# Fitting a nanobody to a GntR-type protein, one swap at a time

The target is an HTH gntR-type domain-containing protein from Rhodobacterales: MVQRAKSLTTQVFEELLDDIVLGRRASGTMLSEKAVSQEFGTSKTPVREAFVQLQGLGLVDVLPQRGCLVFSPTVEQVRHLSEMRVILECAAMELAMERAGPATIKALRKHYDRMESRMEAGKHTEFGREDNAFHRVFFEHAGNPALIEAHGLFAPRLQALRTNLQSSDGYLLSKAQADHLAIIEGLENADMDAATTALKKHVSRMIDKYETEGVLLSSATG

The starting binder is a 120-residue nanobody: QVQLQESGGGLVQAGGSLRLSCAASGSSSPPYLVDWDRQAPGKQRELVATILVNGRTNYADSVKGRFTISRDNAKNTVYLQMNSLKPEDTAVYYCNAYEKDMGGTITGYWGQGTQVTVSS

A model of the two together, with the target as the first chain:
Amino acid sequence: MVQRAKSLTTQVFEELLDDIVLGRRASGTMLSEKAVSQEFGTSKTPVREAFVQLQGLGLVDVLPQRGCLVFSPTVEQVRHLSEMRVILECAAMELAMERAGPATIKALRKHYDRMESRMEAGKHTEFGREDNAFHRVFFEHAGNPALIEAHGLFAPRLQALRTNLQSSDGYLLSKAQADHLAIIEGLENADMDAATTALKKHVSRMIDKYETEGVLLSSATG
Amino acid sequence: QVQLQESGGGLVQAGGSLRLSCAASGSSSPPYLVDWDRQAPGKQRELVATILVNGRTNYADSVKGRFTISRDNAKNTVYLQMNSLKPEDTAVYYCNAYEKDMGGTITGYWGQGTQVTVSS
């Protein structure tokens, strides 16, 4: 099998995806084909194609004659995405423990320890990468590639939401770690109800934060 | 079909205030994104302010601190409050809106414009 170089479209797509997910391009920012093509040293065609791919993931909206708007969800959209995350991740967690329990717990603890180290060192971007990897463990050990594919439709948007929150509040990192530990301990004690309850609590913190900010944003009186 | 109607323009002395309105008819939901643009005679069209359906706003540097974009979803109307007006704010002001349907398709609508004249 021959490995091929990535197309210009793929290179632009992957770089913009990382920028959005890691917070280097802020939510609500308007991107232009001209500015992005100049940045990458390409024509506008691979940029336009990359924008279409990002739109398919819900990470941007292409506005005719205006530009490309980076994902800027409403509180309701955050709630809906968070509900889907819980549904998929709880199902993945059950399968992972049924099919590969010891390996699942080992992987979770590895990422938990790395997150502790990154938090203590103030490396918030690296914390975010390990956090995403922690939650991916369930899907990686669930033994169902279709579940990985379904999760992939939502994961980039969920990662972008988390990054936006993390960049502004180190307190949320310590709360996230308490939730992660509760998940691990629930699974180690063969208590799926405790583990899923801890996951739901973990996700609800994200929703609560957006609801607070969304309430302020929706006020007409300011 | 969505139709946009701008109003609230007129003649005002420098330092004065005006509030522009952009009323949308033919849609049961708030627009996904609304812009106010302006075009002075002989000049390029300029983006003035933006409001997203989630309430986020952006402003051109030339109007920050003086102009405020807001919306009233019950009336399906977007406002541009213009304070501390200057002669260089004289322009035709246009309202442009974008709808996003259930399938993610985005359609744009453009208003006819309303004249704002600021006398020295």

The site centers on the target's strand residues D61, L63, R66 and L69, with nearby loops contributing S27, P64 and S72 to T74. At the start, the nanobody's CDR1 and CDR3 share the stretch from D61 to R66, while CDR2 reaches from R66 and L69 out to S27 and the S72 loop. Residues are numbered sequentially along each chain, without an antibody numbering scheme.

Every structure and binding outcome here is computed, and none is measured. Each variant makes one swap in the working design, the best binder so far, and is compared with it.

## CDR1 against the target's strands

D35E has a strongly negative predicted effect. The binder's D35 rests against the target's R66 and forms a salt bridge with it, but with glutamate there is no reliable model of the complex. Both side chains are acidic, so the extra methylene probably puts the charge in the wrong place or crowds its neighbors. D35 stays.

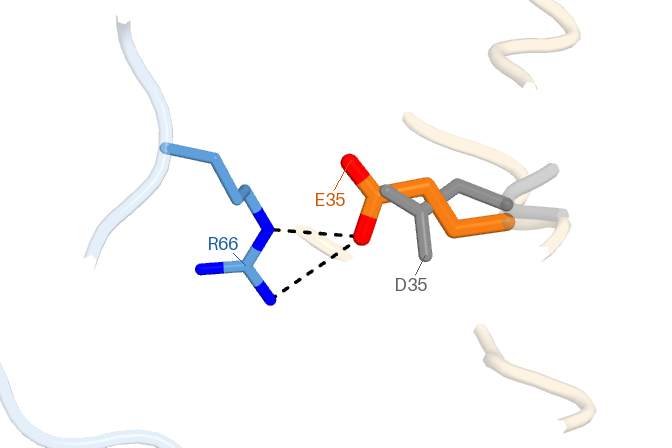
D35E beside the target's R66, with the old side chain in gray, the new one in orange and target residues in blue. Only one of the repeated predictions is pictured each time, with dashes for its possible hydrogen bonds; the discussion ignores those that don't recur across predictions.

Y32L outperforms the start by a wide margin in silico. The tyrosine hydrogen-bonds to the target's D61 and lies against D61, L63 and L69. Leucine gives up the hydrogen bond and L63 but keeps touching D61 and L69, while the binder's N54 settles against the target's S72. A compact hydrophobic side chain may simply fit better beside L69 than a large ring does. This variant becomes the working design.

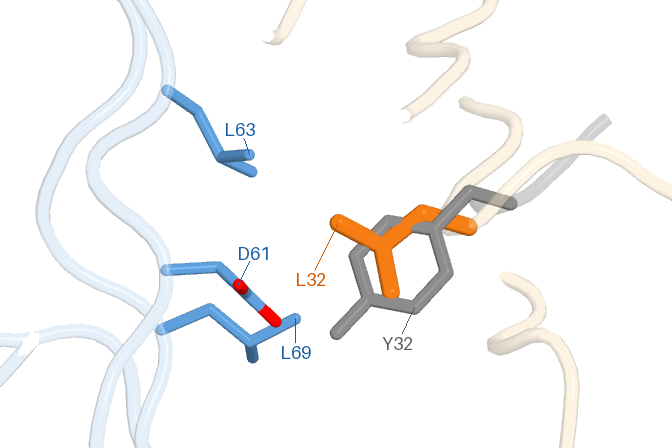
Y32L with the target's D61, L63 and L69.

## The edges of CDR3 and CDR2

With T107S, predicted binding is essentially unchanged. Neither threonine nor serine makes lasting contact with the target from this CDR3 position, so losing a methyl group plausibly matters little. Elsewhere, the binder's L33 picks up the target's L63, and N54 no longer packs against S72. The working design keeps T107.

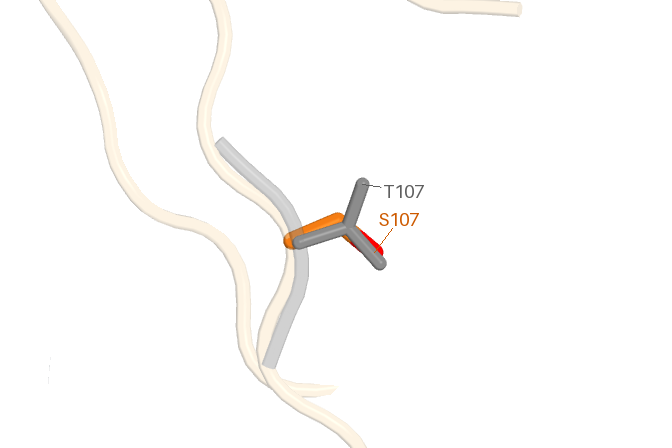
T107S, with no target residue near enough to be drawn.

R56I is predicted to be advantageous. In CDR2, arginine hydrogen-bonds to the backbone of the target's S27, whereas isoleucine leans on the target's L216. Hydrophobic contact with a leucine is likely worth more here than a hydrogen bond from a long, flexible side chain that water can also satisfy. I56 joins L32 in the working design.

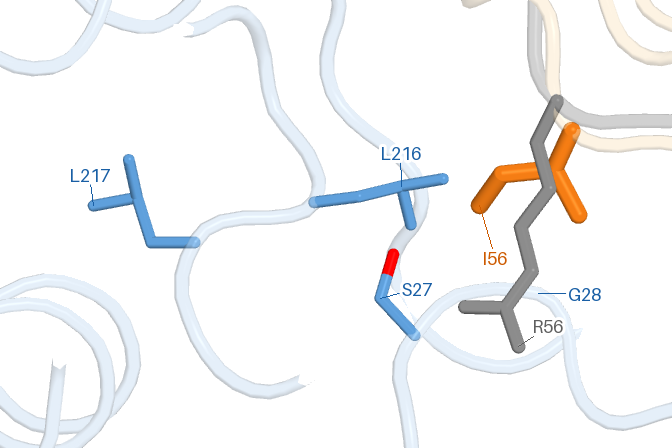
R56I with the target's S27, G28, L216 and L217.

## CDR3 along D61 to R66

I106E is predicted to be severely damaging. The binder's isoleucine sits against the target's D61 and L63. Glutamate touches the same residues but brings a negative charge close to that of D61, and repulsion is the likely problem. The neighbors loosen too: the binder's Y98 stops packing against P64, and K100 against D61. I106 is retained.

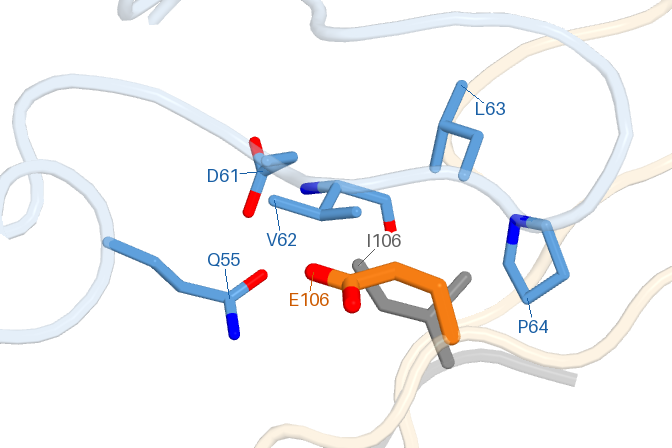
I106E with the target's Q55 and D61 to P64.

Y98M reduces predicted binding. The binder's tyrosine spreads across the target's L63, P64 and R66 and hydrogen-bonds to the P64 backbone. Methionine still reaches L63 and R66 but loses P64 altogether, and a new contact between the binder's L33 and L63 does not make up the difference. The swap is dropped.

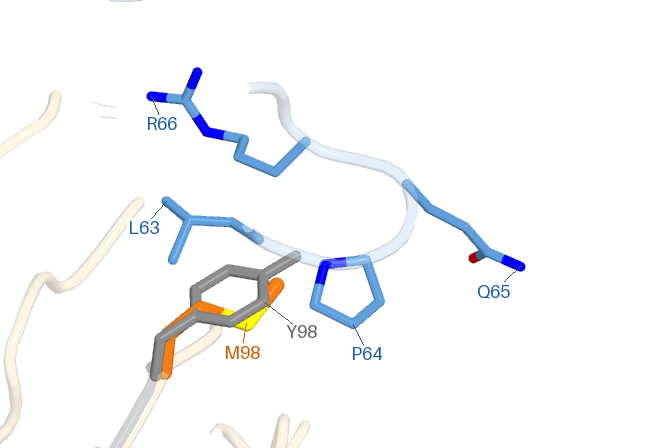
Y98M with the target's L63, P64, Q65 and R66.

Y98L underperforms badly in silico. The complex cannot be modelled with confidence, so there are no new contacts to inspect. Like methionine, leucine lacks the ring and hydroxyl, and being shorter and branched, it may be even less able to span L63 to R66. Y98 remains.

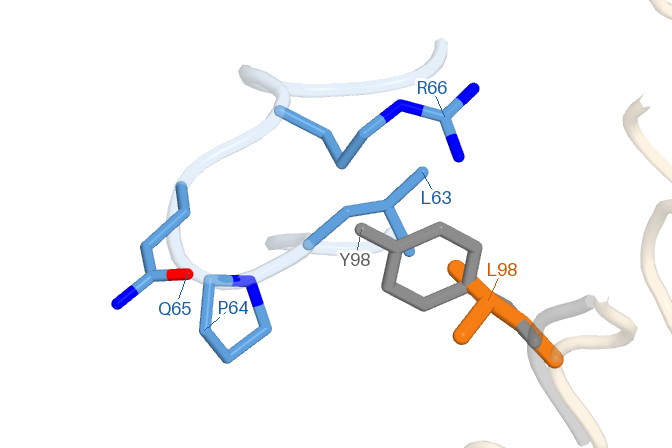
Y98L with the target's L63, P64, Q65 and R66.

## CDR2 at the S72 loop

For N54F, the predicted effect is sharply negative. The binder's asparagine hydrogen-bonds to the backbone of the target's S72 and P73 and nestles against those residues, T74 and V215. Phenylalanine keeps only T74 and V215, although the binder's L52 gains a contact with G28. The loop's backbone appears to need a small polar partner, which a bulky nonpolar ring cannot replace. N54 is kept.

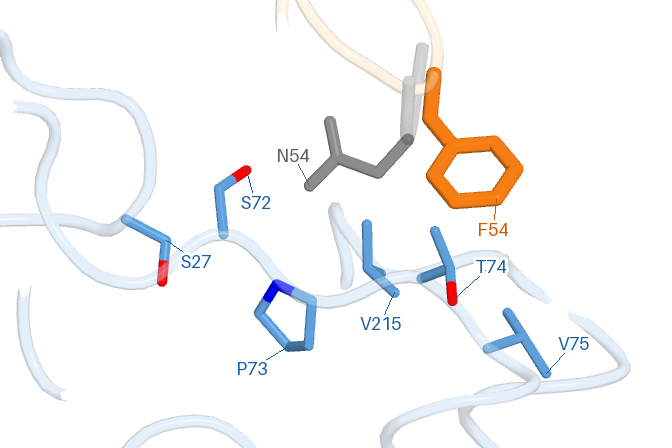
N54F with the target's S27, S72 to V75, and V215.

## Around D61

K100P greatly reduces predicted binding. The CDR3 lysine lies along the target's D61 and forms a salt bridge with it, while the proline variant yields no dependable binding arrangement. Proline both removes the charge and constrains the backbone, and this swap cannot tell those effects apart. K100 stays.

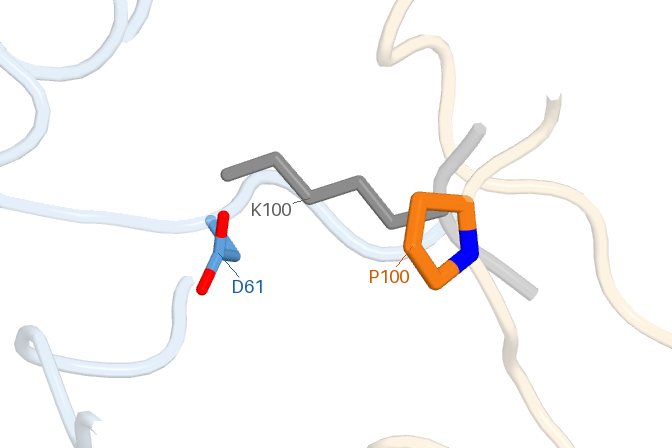
K100P beside the target's D61.

L32P falls far behind the working design in silico. The binder's leucine touches the target's D61 and L69, but proline holds on to neither, and K100 also stops packing against D61. The binder's L52 and I106 gain contacts with G28 and P64 respectively, without rescuing the variant. Proline probably has too little reach and may also distort CDR1, so it is discarded.

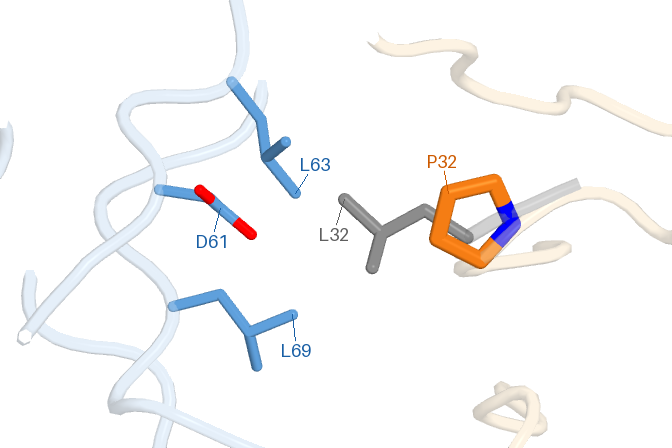
L32P with the target's D61, L63 and L69.

The predicted effect of L32K is negative. Lysine forms a salt bridge with the target's D61 but abandons L69. The binder's L33 gains L63, while K100 loses its packing against D61, perhaps because the lysines compete for the same acid. The added charge pair seems a poor trade for hydrophobic contact, and leucine stays.

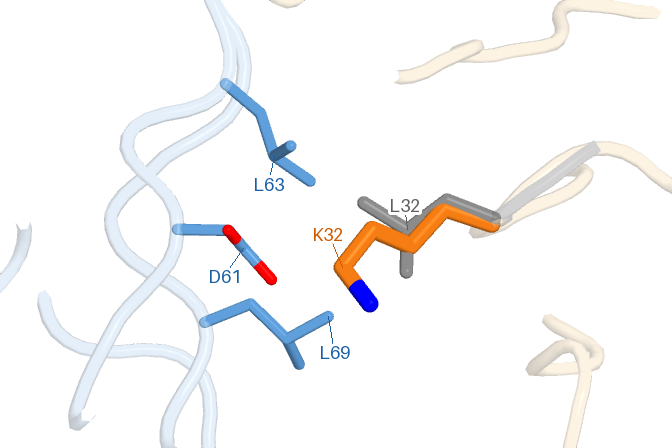
L32K with the target's D61, L63 and L69.

L32Y, which restores the original residue, underperforms in silico. Tyrosine regains its hydrogen bond to the target's D61 and still touches D61 and L69. In CDR2, however, V53 loses the target's T74 and N54 stops packing against S72. Touching L69 is evidently not enough: the larger ring may keep CDR2 from seating closely. The reversal is not adopted.

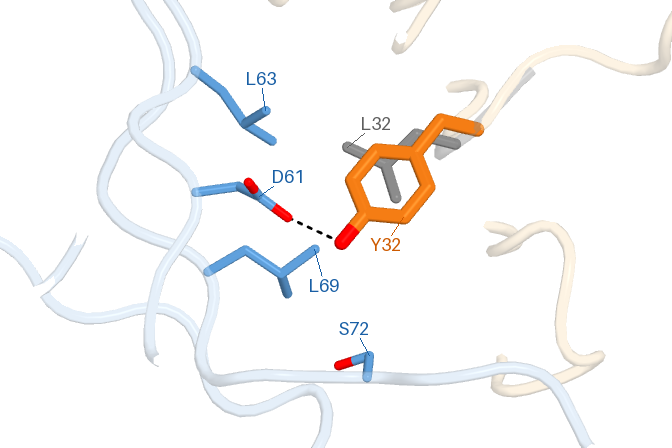
L32Y with the target's D61, L63, L69 and S72.

With L32N, predicted binding is reduced. Asparagine is close to leucine in size and shape, yet it makes no persistent contact with the target, losing both D61 and L69. That suggests nonpolar character matters here as well as size. The working design keeps L32.

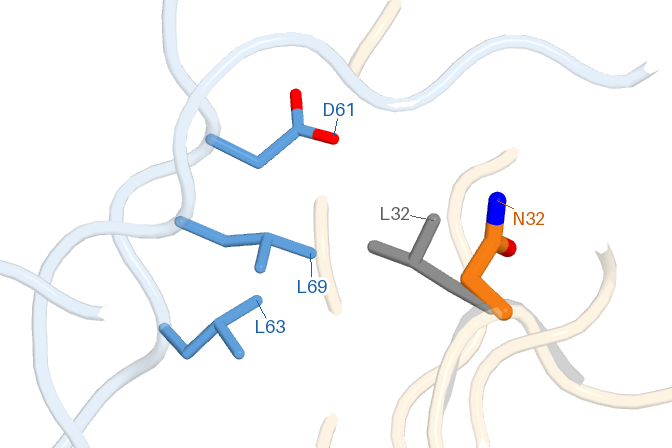
L32N with the target's D61, L63 and L69.

## CDR2 between G28 and L69

L52I improves predicted binding. The binder's leucine rests on the target's L69, and isoleucine keeps that contact while adding G28. Moving the branch nearer the backbone may fill the space beside the glycine better. The binder's L33 also gains L63 and I106 gains P64, hinting at a closer fit across the interface. I52 is carried forward.

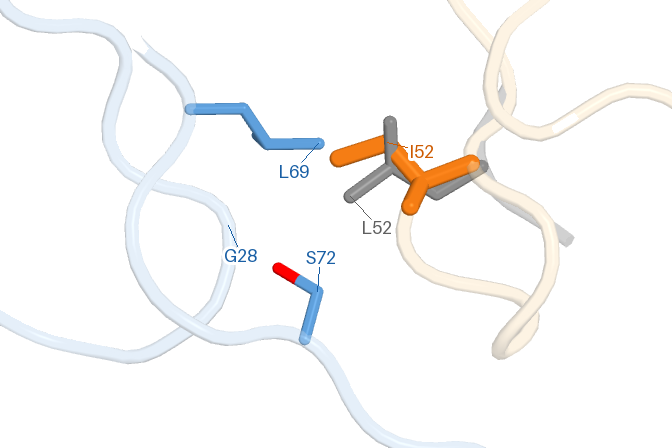
L52I with the target's G28, L69 and S72.

## What this target wants

The best design overall combines Y32L, R56I and L52I. It far outperforms the start in silico, and its interface is modelled with confidence.

Its sequence is: QVQLQESGGGLVQAGGSLRLSCAASGSSSPPLLVDWDRQAPGKQRELVATIIVNGITNYADSVKGRFTISRDNAKNTVYLQMNSLKPEDTAVYYCNAYEKDMGGTITGYWGQGTQVTVSS

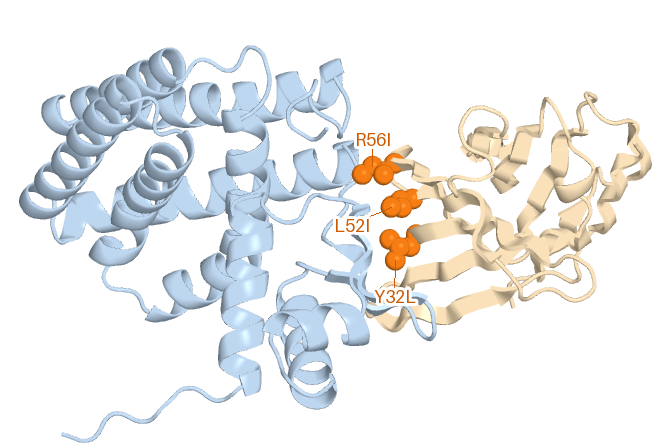
The whole final complex, with the target in pale blue, the binder in pale orange and side chains that differ from the start as orange spheres.

The predictions favor a set of well-placed polar anchors on the binder. The target's R66 pairs with the short acid D35, supported by a hydrogen bond from T50, which was never varied. The target's D61 pairs with the positive K100. The backbone of S72 and P73 suits the small amide of N54, and the surface from L63 to R66 suits Y98, with its broad ring and its hydrogen bond to the P64 backbone.

Around those anchors, the predictions favor branched hydrophobic side chains: L32 against the target's D61 and L69, I52 between G28 and L69, I56 against S27, G28 and L216, and I106 over D61, L63 and P64. Binder position 107 appears to tolerate either threonine or serine.

They disfavor a longer acid at binder position 35, a negative charge at 106, a bulky ring at 54, methionine or leucine at 98, and proline at 32 or 100. At position 32, neither a hydrogen bond nor a salt bridge to D61 is predicted to match the fit of leucine.